Interviewer: The target is a type II toxin-antitoxin system RelE/ParE family toxin from Stenotrophomonas.

Target sequence: MGKKNKASKKGADKVGTAKKSQPVREFAFHGSAQDDLSDLPENIRDRFSVALTAVQHGLEPTIAFRHLHVSKGKSAIELKINGRPAYRVVYTTKRPGKVDVVYAGKKTAQGTDTAMMETVEKRLSNL

Starting minibinder: MEEVRRLLRKLRKDPELRDSVEAIEDFIDYAERKGKLESEPGMSVVEEVLKVLLRKAKRVSKRRGSSEVEDLAKELLREYRKWRREVERAQAAQ

Backbone model:
Amino acid sequence: MGKKNKASKKGADKVGTAKKSQPVREFAFHGSAQDDLSDLPENIRDRFSVALTAVQHGLEPTIAFRHLHVSKGKSAIELKINGRPAYRVVYTTKRPGKVDVVYAGKKTAQGTDTAMMETVEKRLSNL
Amino acid sequence: MEEVRRLLRKLRKDPELRDSVEAIEDFIDYAERKGKLESEPGMSVVEEVLKVLLRKAKRVSKRRGSSEVEDLAKELLREYRKWRREVERAQAAQ
Repeated sequence: MGKKNKASKKGADKVGTAKKSQPVREFAFHGSAQDDLSDLPENIRDRFSVALTAVQHGLEPTIAFRHLHVSKGKSAIELKINGRPAYRVVYTTKRPGKVDVVYAGKKTAQGTDTAMMETVEKRLSNL
Repeated sequence: MEEVRRLLRKLRKDPELRDSVEAIEDFIDYAERKGKLESEPGMSVVEEVLKVLLRKAKRVSKRRGSSEVEDLAKELLREYRKWRREVERAQAAQ
């Protein structure tokens, strides 16, 4: 069937011709954050996934969160799922068109905020 | 949306699906409070997360040897899409 009017293109390289996408942010994962998020228990990952999907579309996350103020004027948002264990995901939307995920992990019994913040600061510095 | 919420409540009773369903309900509640439930991007977000829930329900059903939760999740996605089309049609008529 005639698929389209002009573009008679075979699905060979679609070299950057698709510019009509919706304005949805793209995820970018830094350091080990993608693997760390994938390694979370499935139920926890699903909850973060819904919240991150909302953020990807420009909405507020729908789970508990707080703003993190890190050194050098950088900022990020920390998503929180509490419990035993508790879990955290940190992202920023400062880069246009992106959701930069810089941390995912289980909160430890001690000093997790400090270790998390060092990781977040380091990964934000690479943006 | 009444049927969508009824089906979500049924699925929430399942311990393996409860957290996922609650996350979806939280988003729907948020969107409703902000007047964003009947507009983009809210409608697209809800449909996307319901598709993810269906994939999970399929895995659970396969492991259990029962189509019960998969059937409910399919019905949920169908009812949501029906509601979404009604909203979009009403908006196009304005």

Designer: All structures and binding outcomes here are computed predictions, not experimental measurements.

Interviewer: Should I expect F27W to leave binding intact, or change it?

Designer: Change it, much for the worse, by prediction. Phe27, in the binder's second helix, rests against the target's Ala54, Leu59 and Thr62. With tryptophan, no reliable binding pose emerges, so the larger ring may not fit this mostly nonpolar patch.

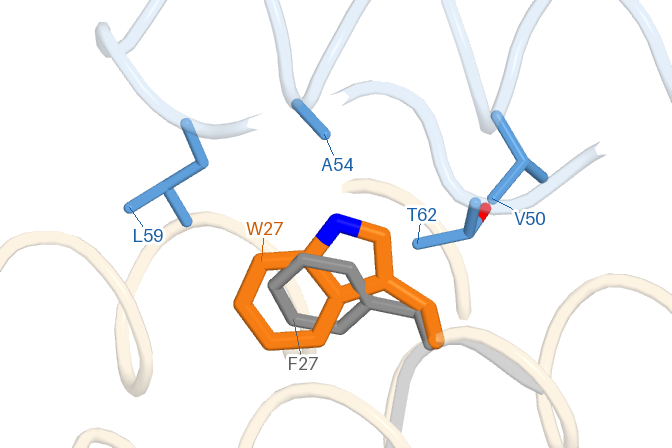
F27W laid onto the earlier pose, with the old side chain gray, the new one orange, and target Val50, Ala54, Leu59 and Thr62 blue. Dashes in these pictures mark polar contacts in a single prediction; the description keeps to bonds found in a majority of the models.

Interviewer: Does A23M improve binding, or is it a liability?

Designer: It's a serious predicted liability. Ala23, a turn earlier in that helix, nestles against target Arg47 and Val50. Methionine leaves the binder's placement uncertain, probably because it needs more room than a methyl group.

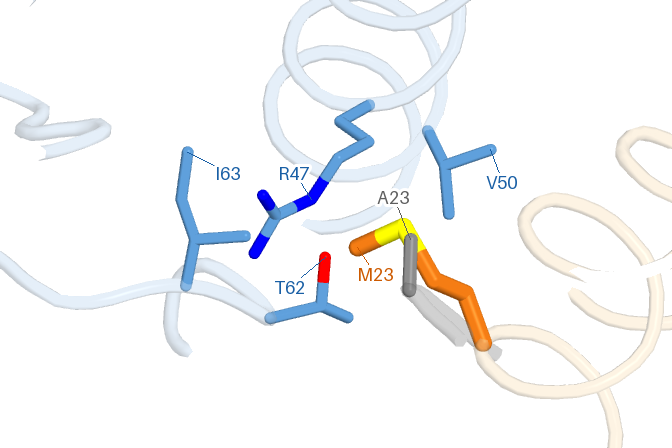
A23M with target Arg47, Val50, Thr62 and Ile63.

Interviewer: Can you tell me whether I24N improves affinity?

Designer: Predicted affinity drops. Ile24 in the second helix only grazes target Val50, yet the asparagine variant has no dependable pose. That slight contact explains little; a polar side chain might disturb the binder's own packing.

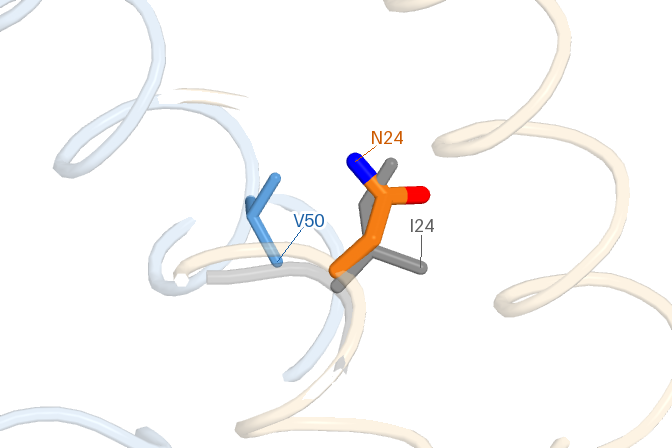
I24N laid onto the earlier pose, beside target Val50.

Interviewer: Does Y30R outperform the best design so far?

Designer: No, it's predicted to underperform. Tyr30, further along the second helix, lies against target Glu60 and Thr62. Arginine could in principle pair with that glutamate, but no convincing complex results, which suggests the ring matters.

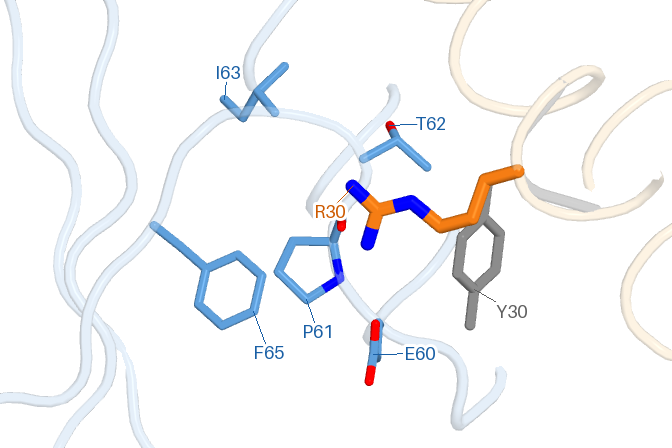
Y30R laid onto the earlier pose, near target Glu60, Pro61 and Thr62.

Interviewer: How does P41I fare against the best design so far?

Designer: It fares worse in the model. Pro41, in the binder's third helix, meets target His57 and Leu59. With isoleucine the docking is uncertain; proline's compact ring or its restraint on the backbone may be needed.

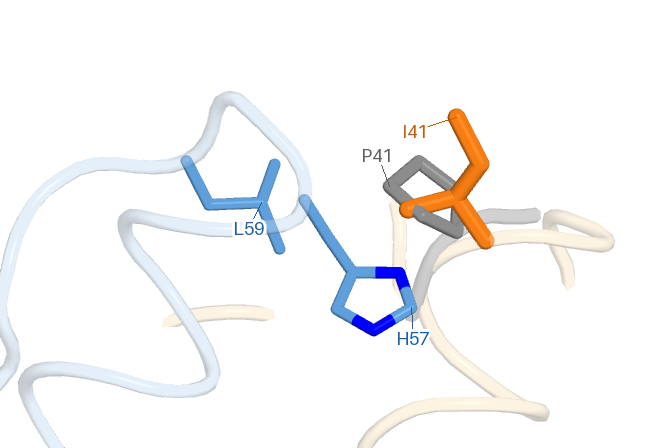
P41I laid onto the earlier pose, with target His57 and Leu59.

Interviewer: Should I expect F27T to change binding?

Designer: Yes, the prediction is far worse. Threonine is small and polar, and probably cannot cover target Ala54, Leu59 and Thr62 as phenylalanine does. No trustworthy pose remains.

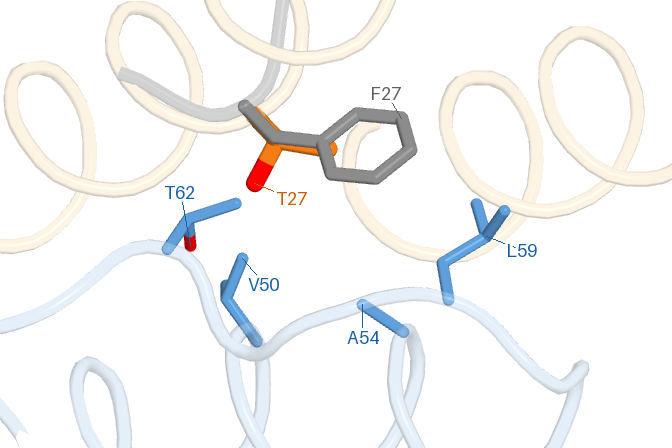
F27T laid onto the earlier pose, with target Val50, Ala54, Leu59 and Thr62.

Interviewer: Is V45H an improvement or a liability?

Designer: A liability, as modelled. Val45 in the third helix sits against target Ala54 and His57. The variant can't be placed with confidence, perhaps because histidine is too bulky and polar for that spot.

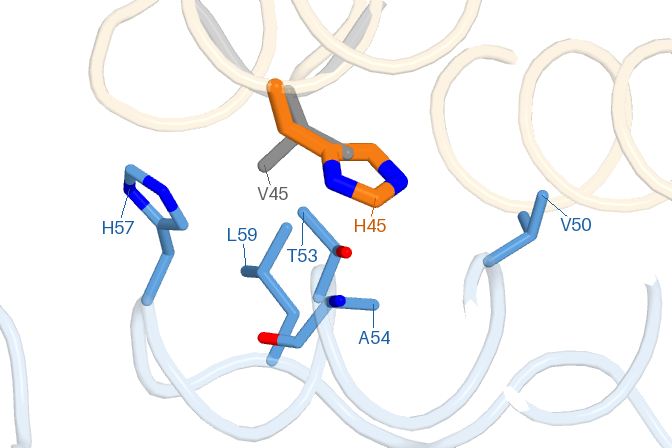
V45H laid onto the earlier pose, near target Thr53, Ala54 and His57.

Interviewer: Does D26F raise affinity?

Designer: No, computed affinity falls. Asp26 in the second helix just brushes target Thr62, and phenylalanine yields no clear binding arrangement. The contacts don't explain the loss.

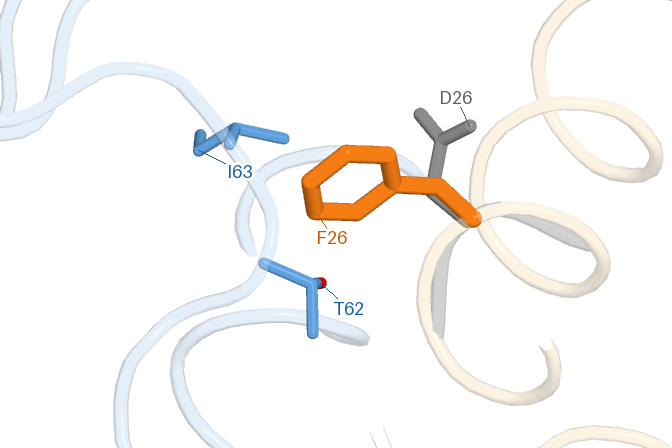
D26F laid onto the earlier pose, with target Thr62 and Ile63.

Interviewer: Would you say A23Q outperforms the best design so far?

Designer: No, it's expected to underperform. Alanine's fit against target Arg47 and Val50 gives way to an uncertain pose. Polar glutamine and nonpolar methionine both lose, so size is the likely problem.

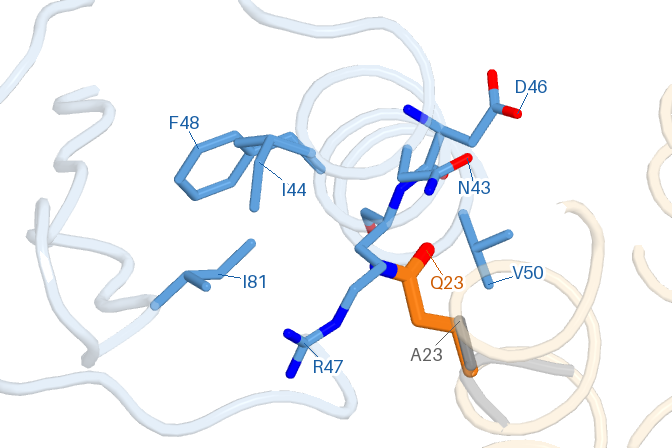
A23Q laid onto the earlier pose, near target Asp46, Arg47 and Val50.

Interviewer: How does E16F fare?

Designer: About equally in the prediction, so it isn't kept. Glu16, in a binder loop, hardly reaches target Asn43, and phenylalanine finds no lasting contact. The position seems peripheral.

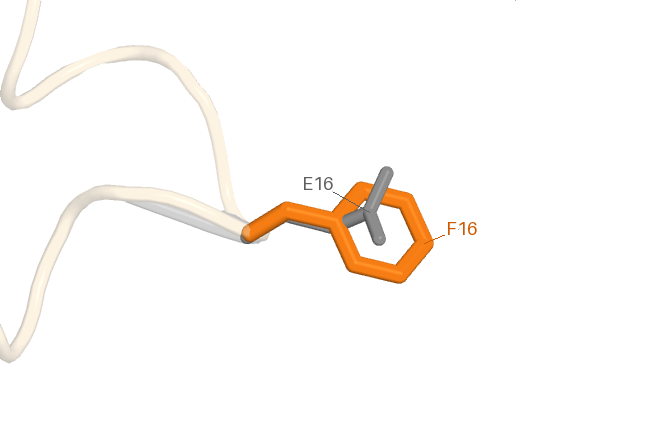
E16F, with the old binder laid onto the new pose and no target residue close enough to draw.

Interviewer: Will Y30L leave binding intact, or change it?

Designer: It's predicted to change it for the worse. Tyrosine lies against target Glu60 and Thr62, whereas leucine gives no reliable complex. Hydrophobicity alone apparently can't substitute for a flat ring.

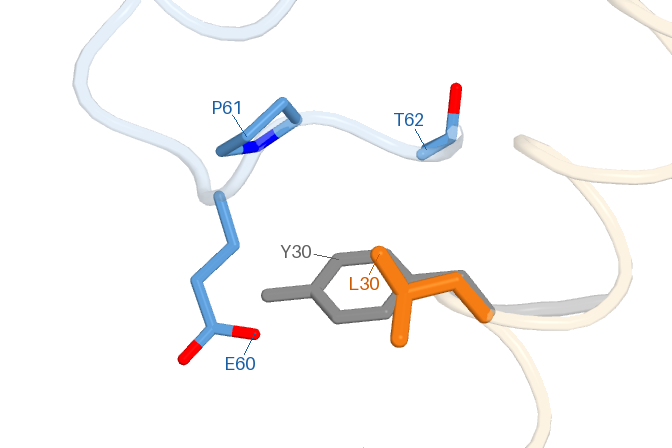
Y30L laid onto the earlier pose, with target Glu60, Pro61 and Thr62.

Interviewer: Does D26H help binding or hurt it?

Designer: It hurts modelled binding. Aspartate's faint contact with target Thr62 again explains little, and histidine leaves the pose in doubt. Both replacements here remove a negative charge and add a ring, and either could be responsible.

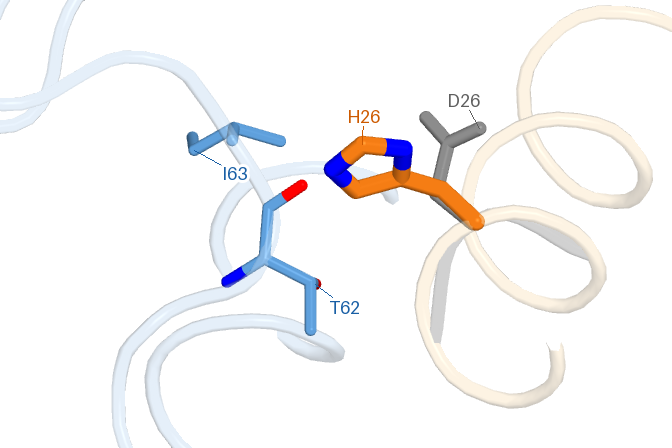
D26H laid onto the earlier pose, with target Thr62 and Ile63.

Interviewer: Can you tell me whether V49A improves affinity?

Designer: Predicted affinity improves, and this becomes the best design so far. Val49 in the third helix presses on target Val50 and Thr53, while alanine makes no steady target contact. Binder Pro41 also loses touch with target His57. Lost contacts don't themselves explain a gain, but the smaller side chain may relieve crowding, and alanine suits a helix better than valine.

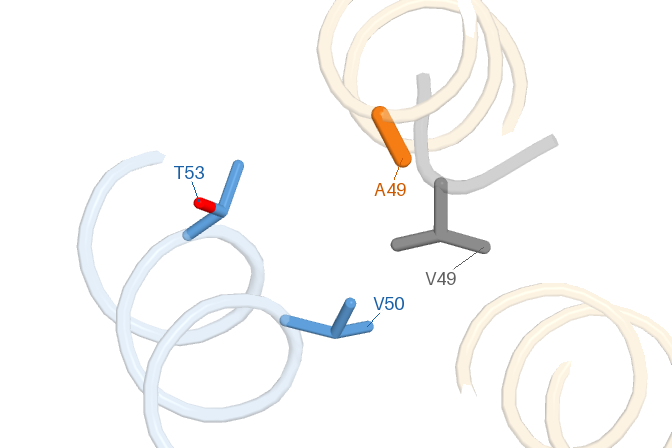
V49A with target Val50 and Thr53.

Interviewer: With V49A carried forward, does adding Y30E outperform that design?

Designer: No, it underperforms in the model. Here both tyrosine and glutamate touch target Thr62, and the variant gains a salt bridge from binder Lys34 to target Glu60. That apparently doesn't offset losing the ring or placing an acid near Glu60.

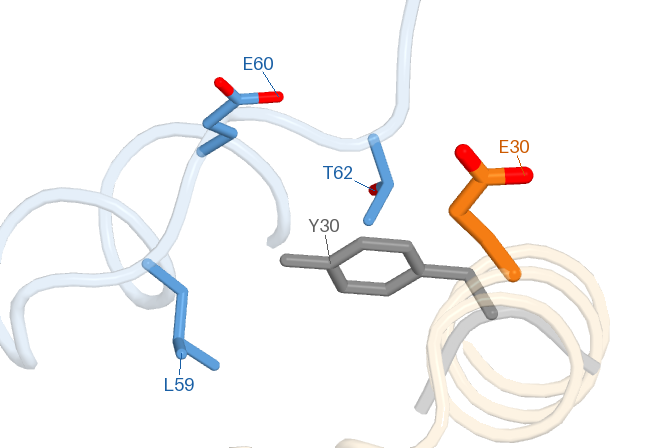
Y30E with target Leu59, Glu60 and Thr62.

Interviewer: How does F27E compare with the best design so far?

Designer: It's predicted to fare far worse. Phe27 now covers target Val50, Ala54, Leu59 and Thr62, and glutamate leaves no credible pose. Burying a charge there is probably costly. Taken with the tryptophan and threonine rounds, this suggests the patch needs both phenylalanine's size and its nonpolar character.

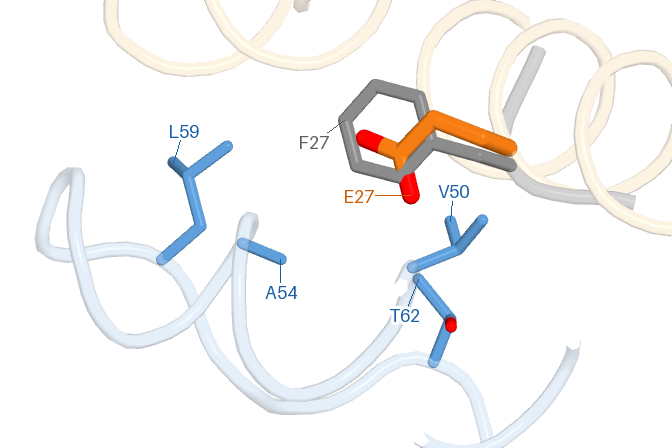
F27E laid onto the earlier pose, with target Val50, Ala54, Leu59 and Thr62.

Interviewer: Should I expect Q91L to alter binding?

Designer: Expect it to stay about the same, and the replacement isn't kept. Gln91, in the binder's fourth helix, hydrogen bonds to target Lys19, while leucine has no consistent partner. That bond seems to contribute little.

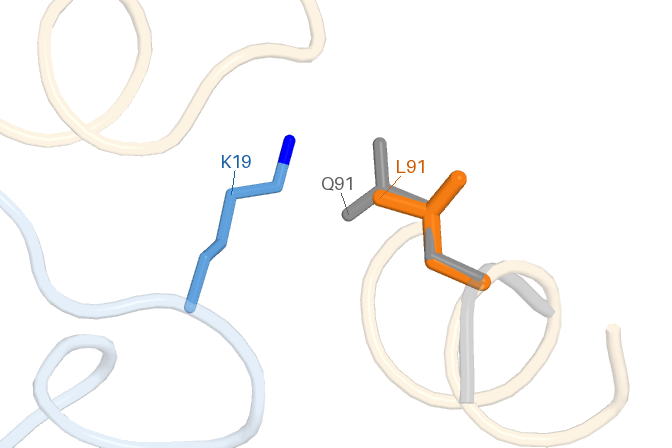
Q91L with target Lys19.

Interviewer: Does D19S improve binding, or is it a liability?

Designer: It improves predicted binding and joins V49A in the best design so far. Asp19 in the second helix leans on target Asn43. Serine keeps that contact and adds a hydrogen bond to target Asp46. Its hydroxyl can donate to a carboxylate that aspartate would tend to repel, which plausibly explains the gain.

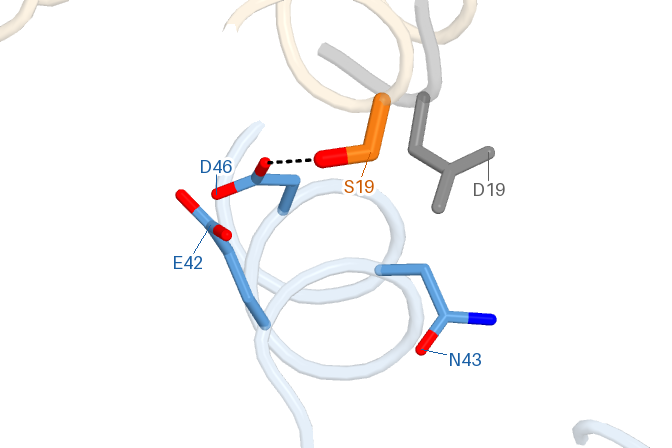
D19S with target Glu42, Asn43 and Asp46.

Interviewer: Is it correct to say that Y30W outperforms the best design so far?

Designer: Yes, by a wide predicted margin, and it's kept. Tyr30 touches only target Thr62 in that design, whereas tryptophan spans Leu59, Glu60 and Thr62. Since arginine, leucine and glutamate all lose here, a broad aromatic face seems to suit this target loop.

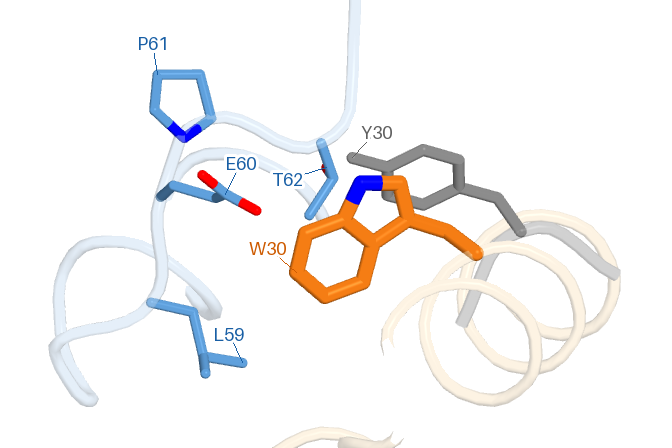
Y30W with target Leu59, Glu60, Pro61 and Thr62.

Interviewer: Which design is best overall?

Designer: V49A+D19S+Y30W, which has a confidently modelled interface and is predicted to bind far better than the start.

Its sequence: MEEVRRLLRKLRKDPELRSSVEAIEDFIDWAERKGKLESEPGMSVVEEALKVLLRKAKRVSKRRGSSEVEDLAKELLREYRKWRREVERAQAAQ

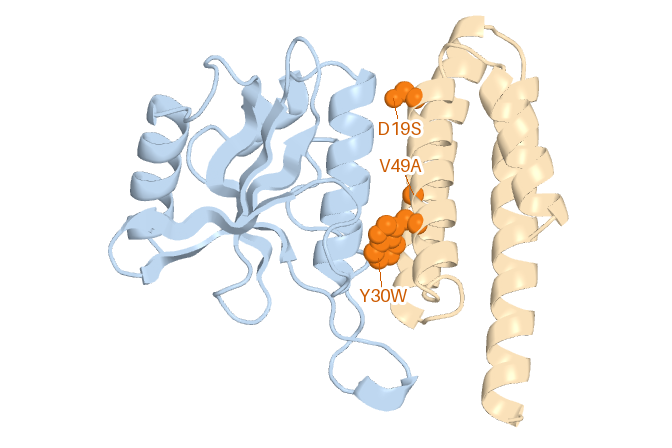
The whole final complex, with the target pale blue, the binder pale orange and the side chains of V49A+D19S+Y30W as orange spheres.

Interviewer: What does this target want from a binder?

Designer: The predictions favor the binder's second and third helices lying against the target's helical stretch from Glu42 to His57 and the loop after it. On the second helix, they favor a tiny Ala23 against target Asp46, Arg47 and Val50, Phe27 on the patch around target Ala54 and Leu59, and a broad Trp30 over the loop. Small hydrogen-bonding residues, binder Ser19 and Ser20, face target Asp46.

On the third helix, they favor compact Pro41 and Val45 near target His57, and alanine over valine at 49. The final model also has binder Glu48 hydrogen bonding to target His57, and salt bridges from binder Lys34 and Lys56 to target Glu60 and Glu42 respectively, though no round isolates their value.

The predictions argue against longer side chains at binder position 23, replacing Phe27, or giving up the aromatic ring at 30. They also disfavor asparagine at 24 and rings at 26, even though Ile24 and Asp26 scarcely reach the target.